# A nanobody against a barstar domain protein

The starting design was a nanobody modelled with all three CDRs against a helix of its target and the neighbouring loops and strand. The target was a barstar (barnase inhibitor) domain-containing protein from Actinomycetes. All structures and effects described here are a model's predictions, plausible but untested by experiment.

Target sequence: MTGYRIDGEDVGGIADLYEQFNREFMRDEDWEMGASLDALNDVLHRLDTESRDGDQAVVVWHDHARSREVLGFEATQRWLLDKLAQPHAYDEARIMSDLDALRAGTGKTYFDLVLEVFSDHPLIDLQLR

Starting nanobody: QVQLVESGGGMVQPGGSLRLSCAASGFTFSDSYMSWVRRAPGKGPEWVSTIISNGRIFSYAESVEGRFTISRDNAKNTLYLQMNSLKPEDTALYYCAKIRTWDTIESIDYWGQGTQVTVSS

Co-folded model of the target and the binder:
Amino acid sequence: MTGYRIDGEDVGGIADLYEQFNREFMRDEDWEMGASLDALNDVLHRLDTESRDGDQAVVVWHDHARSREVLGFEATQRWLLDKLAQPHAYDEARIMSDLDALRAGTGKTYFDLVLEVFSDHPLIDLQLR
Amino acid sequence: QVQLVESGGGMVQPGGSLRLSCAASGFTFSDSYMSWVRRAPGKGPEWVSTIISNGRIFSYAESVEGRFTISRDNAKNTLYLQMNSLKPEDTALYYCAKIRTWDTIESIDYWGQGTQVTVSS
């Protein structure tokens, strides 16, 4: 069983979160993942594949409630607005739809999206503390 | 339209067990985060547990950690709460809740009618 730690009290924003992901998941690599959900998914897929034969990877997210607040509405809105400001990089209609849902209170926060990425990898046990 | 119907409550002695069920309809259950919330007599709502849409991530209030287990069966549109080692302080009306985001009370979109759990000798 391989253990990893996320220190929620040290997550002040999306960039800080990816600094912790790089510290924990990329220590044996000579490169760093980009600060994106797709990059996180690729790294977790590798960890999931390496956890074969029942050797689960355990990720403990300490003080997750603080991370949930920090990666909540305001951070998510800024993140979506930053994507809209990048010409040709993203599907503008999809980002506008996500932004509309967020503002209407029916959309997901960045914290929710991170949890969903983790949940797609069955051999990675994310524990929220 | 959205309906959440809780069942499985009852009276048990301290140390006993109960399994609560929540039948959901009127929304895509498999896309929703779900919670159990309880209301003790004379008190406001208390978050008990939350489970992600595919069931693989969950969390519990400190007061029930190690004794309660949340689960879901997306094929049956049903949420469960297995309650073991019950204590008198677990006496409450237990609600199934559909939540919008990973949060506690503030993210609840819809509540059920509740099922009563009474733990007493």

Residues are numbered sequentially along each chain, not by an antibody scheme. In CDR1, Y33 lay against target D112 and E116. In CDR2, I52 and I57 met the helix around target L115, while N54 and R56 hydrogen-bonded to target S119. In CDR3, R100 reached target G105 and T106, T101 touched target D112, W102 rested on target F111, L115 and L128, and D103 paired with target R68. Each step changed the best nanobody so far, called the parent.

1. Changing N to V at position 54 made predicted binding much weaker. The asparagine had hydrogen-bonded to both the backbone and side chain of target S119. Valine's side chain cannot make such bonds, which may be why the model found no reliable pose. The parent was kept.

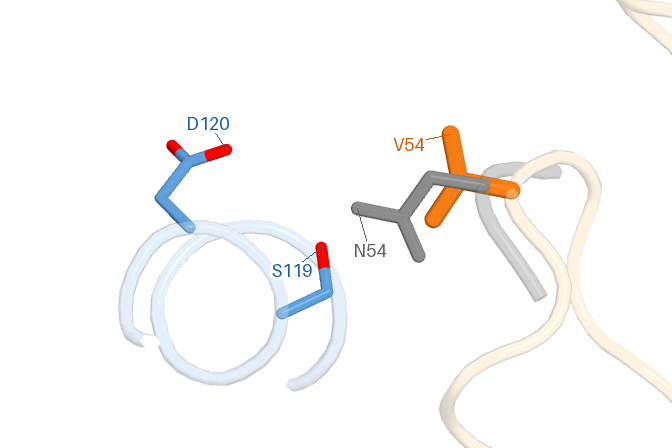
N to V at position 54 beside target S119 and D120, with the old side chain gray, the new one orange and target residues blue. These views use one predicted model apiece and draw its polar contacts as dashes; the text goes by what most predictions agree on, which may be fewer bonds.

2. With R to N at position 56, the design was far less likely to bind, by the model. Arginine had bonded to the backbone of target S119 and lain against target P122. Asparagine is polar too, but probably too short to do both. The variant had no dependable placement and was dropped.

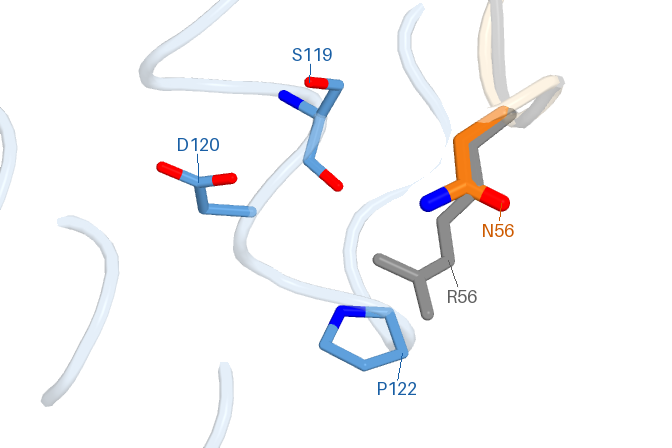
R to N at position 56, overlaid on the parent's pose near target S119, D120 and P122.

3. W to Q at position 102 was expected to reduce affinity sharply. The indole had covered target F111, L115 and L128 while the residue's backbone bonded to target D112. A smaller, polar glutamine presumably could not fill that hydrophobic patch, and no convincing complex emerged. Tryptophan stayed.

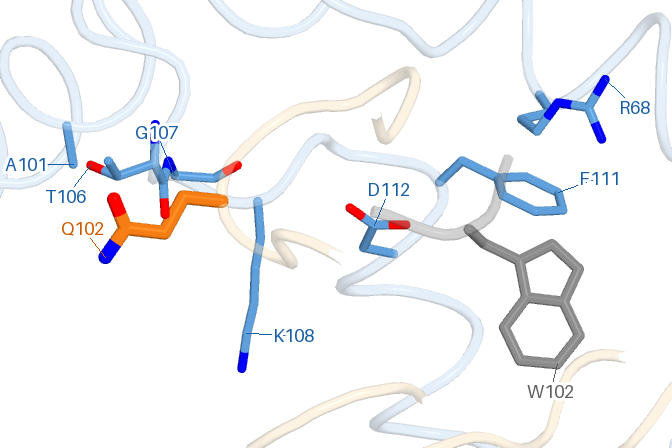
W to Q at position 102, overlaid on the parent's pose near target R68, F111 and D112.

4. I to N at position 57, together with R to L at position 100, had a strongly negative predicted effect. Isoleucine had sat among target L115, L126 and L128, and arginine had bonded to the backbone of target G105. The discarded variant had no trustworthy pose, and this step alone could not separate the changes.

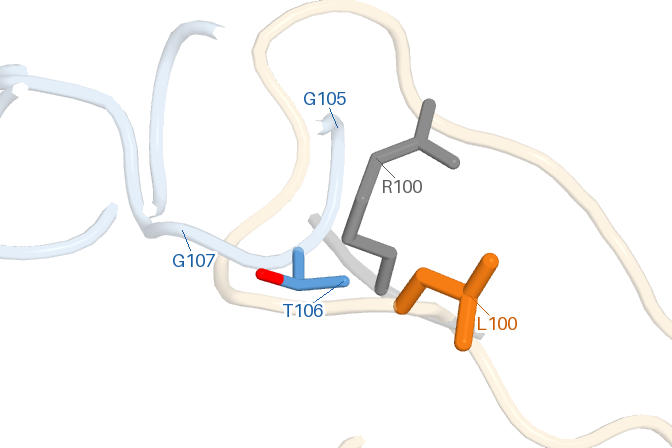
R to L at position 100, overlaid on the parent's pose near target G105, T106 and G107.

5. D to G at position 103 was predicted to boost binding. Aspartate had formed a salt bridge with target R68. Glycine only grazed that arginine, but binder E106 took over the pairing, while binder I52 lost contact with target S119. Removing the side chain may have let CDR3 settle more comfortably. This became the parent.

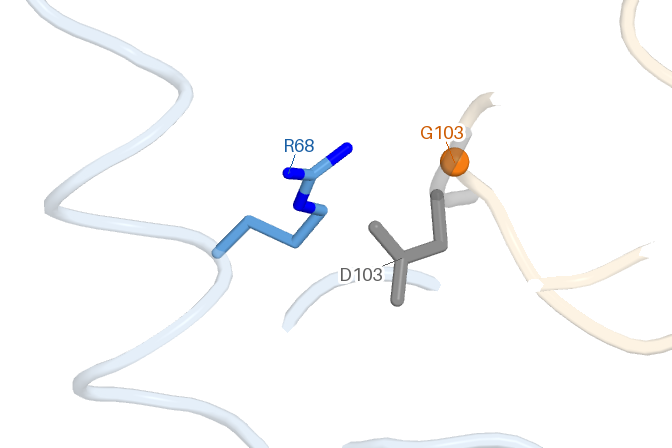
D to G at position 103 beside target R68.

6. Y to F at position 33 left predicted binding about the same. The hydrogen bond to target E116 and the contact with target K108 disappeared, but the ring lay against target D112 and E116, and binder I52 regained target S119. The hydroxyl therefore seemed dispensable. The parent kept its tyrosine.

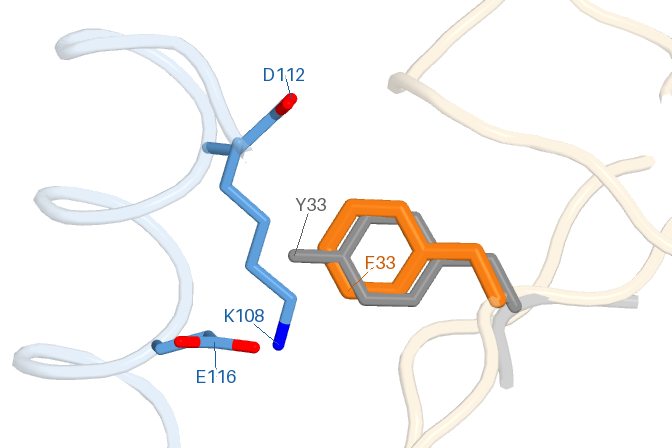
Y to F at position 33 beside target K108, D112 and E116.

7. I to K at position 52 was predicted to diminish binding greatly. Isoleucine had fitted against target L115 and E116, and with lysine the nanobody could not be placed reliably. Despite the nearby glutamate, this spot probably had little room for a long, charged side chain. The change was dropped.

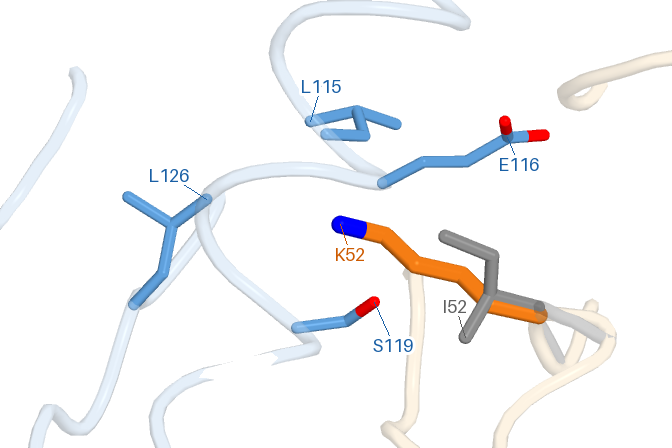
I to K at position 52, overlaid on the parent's pose near target L115, E116 and S119.

8. I to N at position 57, now alone, made binding far less likely, by the model. No credible pose remained, probably because an amide is a poor partner for target L115, L126 and L128. This change could thus account for step 4, leaving the effect of leucine at binder position 100 unknown. Isoleucine was retained.

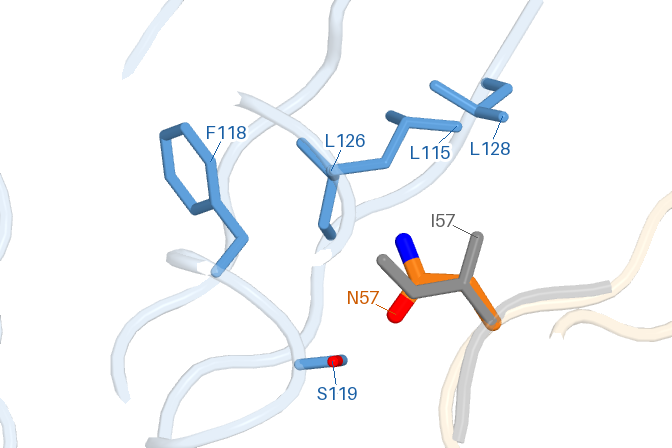
I to N at position 57, overlaid on the parent's pose near target L115, F118, L126 and L128.

9. R to H at position 100 was expected to enhance affinity. Histidine preserved the hydrogen bond to the backbone of target G105 and the contacts with target G105 and T106, while binder Y33 gained packing against target E116. A compact ring may do the same job with less flexibility to lose, though such similar contacts explain little. Histidine was carried forward.

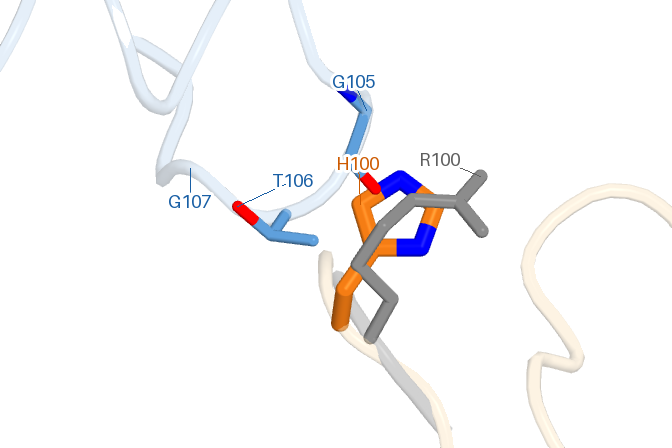
R to H at position 100 beside target G105, T106 and G107.

10. After E to L at position 106, predicted binding was much weaker. Glutamate had held the salt bridge to target R68 since step 5, whereas leucine made no lasting contact with the target. Losing the charge with nothing in return was the likely cost. The parent stood.

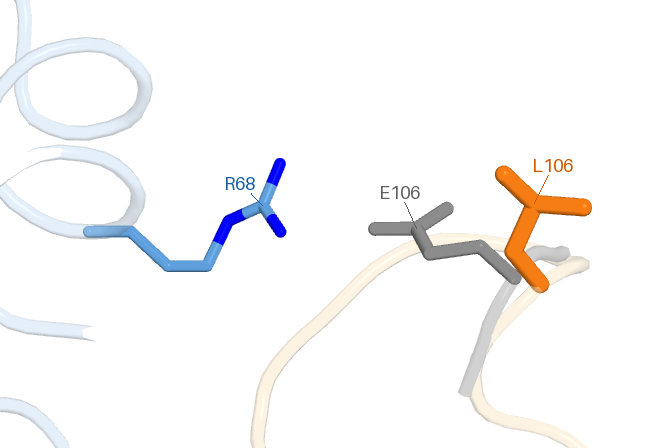
E to L at binder position 106 beside target R68.

11. The predicted effect of T to V at position 101 with G to I at position 103 was strongly negative. Valine still touched target D112 but lacked threonine's hydrogen bond to it. Isoleucine's backbone bonded to target R68, while binder E106 lost its salt bridge there. Either change could have been responsible, and neither was kept.

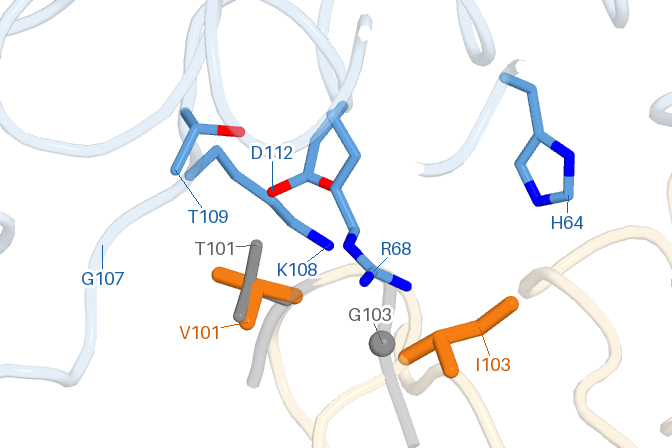
T to V at position 101 and G to I at position 103, near target H64, R68 and D112.

12. I to L at position 57 was expected to reduce affinity. Leucine kept contact with target L115 and L126 but lost target S119 and L128. Binder N54 and R56 also lost their bonds to the backbone of target S119, although binder D31 gained a backbone bond to target K108. The shape of the side chain apparently mattered alongside its hydrophobicity, and isoleucine stayed.

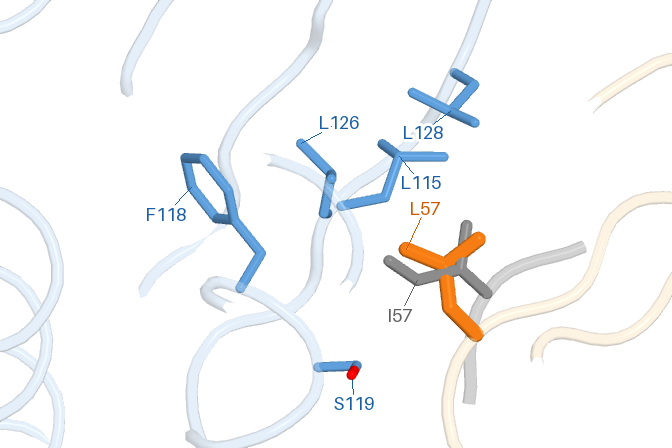
I to L at position 57 beside target L115, S119, L126 and L128.

13. H to R at position 100 with G to Y at position 103 was predicted to diminish binding severely. Arginine still bonded to target G105, but tyrosine found no stable partner. Despite new contacts, including binder S59 with target L128, binder I52 left target L115 and E116, and binder N54 lost the backbone of target S119. Undoing step 9 probably cost something, and tyrosine's bulk may have added to it. Both changes were dropped.

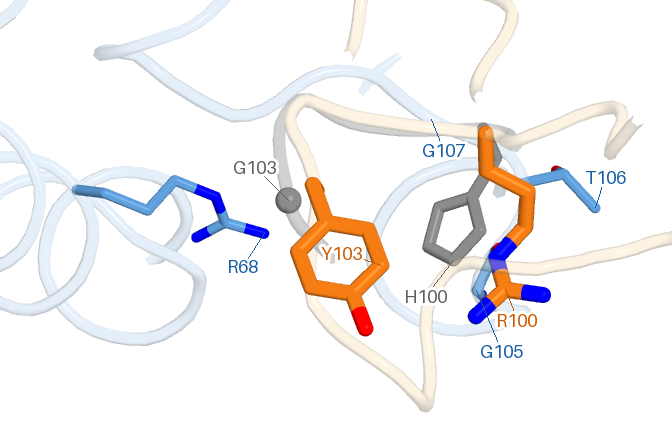
H to R at position 100 and G to Y at position 103, near target R68, G105 and T106.

14. With E to W at position 106, the model made binding far less likely. Like leucine before it, tryptophan gave up the salt bridge to target R68 and formed no persistent contact of its own. A larger nonpolar surface seemed no substitute for the charge, and glutamate remained.

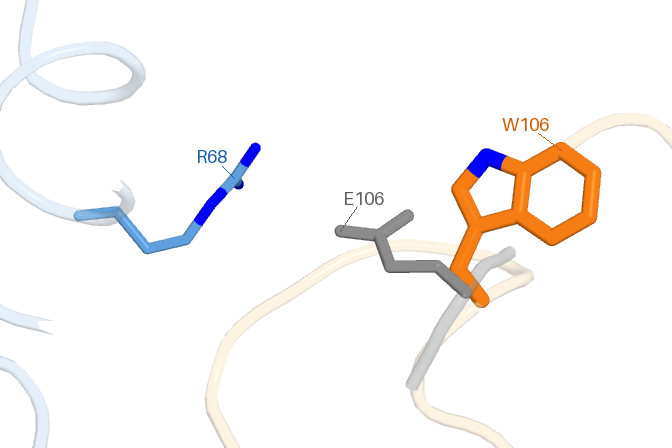
E to W at binder position 106 beside target R68.

15. Y to F at position 33 with S to E at position 53 made predicted binding stronger. Serine had made no regular contact, but glutamate formed a salt bridge with target K108, despite lying against the like-charged target E116. Phenylalanine rested on target K108 and D112, giving up target E116, and binder E106 lost its bridge to target R68. Since phenylalanine alone had been neutral in an earlier parent, the new charge pair was the likelier source of the gain. Both changes were carried forward.

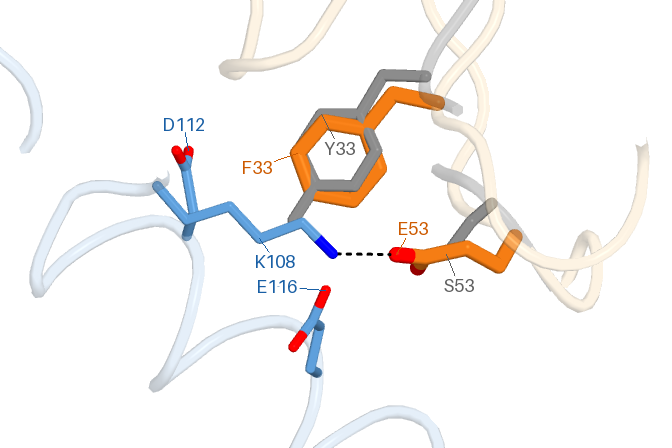
Y to F at position 33 and S to E at position 53, beside target K108, D112 and E116.

16. I to L at position 52 was expected to reduce affinity greatly. Isoleucine had nestled against target L115, E116 and S119, yet its isomer yielded no well-defined complex. Together with the lysine result, this suggested a close fit that favored isoleucine's branching near the backbone. The parent was unchanged.

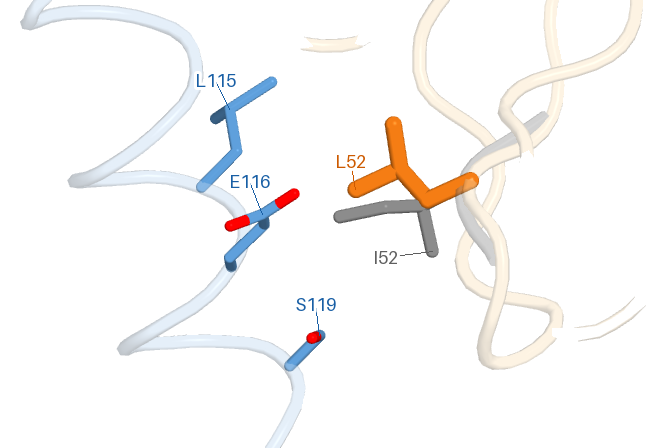
I to L at position 52, overlaid on the parent's pose near target L115, E116 and S119.

17. H to P at position 100 with W to Y at position 102 had a large negative predicted effect. Histidine had held target G105 and T106, and tryptophan had spanned target R68, F111, L115 and L128. Proline may have distorted CDR3, or tyrosine may have covered too little surface, but the pose was too uncertain to tell. Neither change was kept.

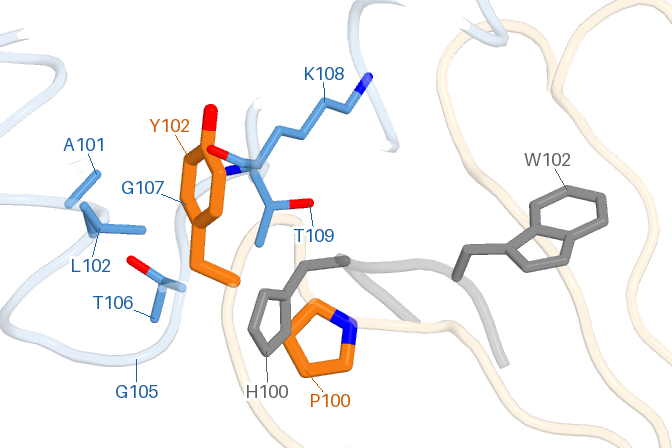
H to P at position 100 and W to Y at position 102, overlaid on the parent's pose near target G105, T106 and K108.

The best design came from step 15, with a confidently modelled interface and much stronger predicted binding than the start. It carried Y to F at position 33, S to E at position 53, R to H at position 100 and D to G at position 103.

Final nanobody: QVQLVESGGGMVQPGGSLRLSCAASGFTFSDSFMSWVRRAPGKGPEWVSTIIENGRIFSYAESVEGRFTISRDNAKNTLYLQMNSLKPEDTALYYCAKIHTWGTIESIDYWGQGTQVTVSS

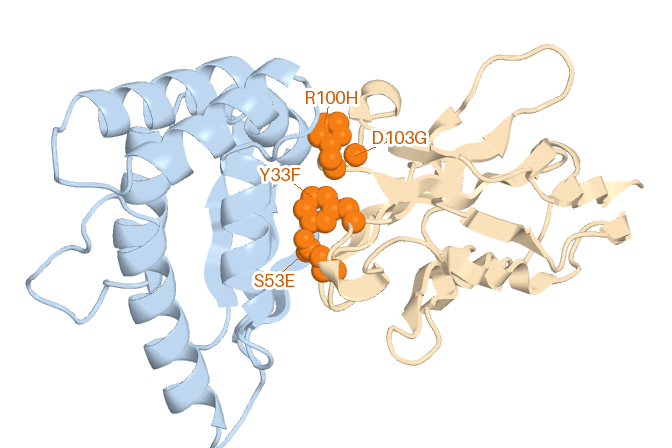
The final complex, with the target pale blue, the nanobody pale orange and side chains that differ from the start as orange spheres.

Against this target, the predictions favored a closely fitted hydrophobic centre, with binder I52, I57 and W102 gathered around target L115 and reaching target F111, F118, L126 and L128. Polar or charged replacements there were strongly disfavored, and even leucine did not stand in for either isoleucine.

Around that centre, they favored hydrogen bonds from binder N54 and R56 to target S119, from binder H100 to target G105, and possibly from binder T101 to target D112. Either phenylalanine or tyrosine served at binder position 33. Glutamate appeared to suit binder position 53, opposite target K108. It was also preferred to nonpolar residues at binder position 106, although its bridge to target R68 was absent from the final model. At binder position 103 the predictions favored glycine, and bulky residues looked best avoided, though they were tried only alongside other changes.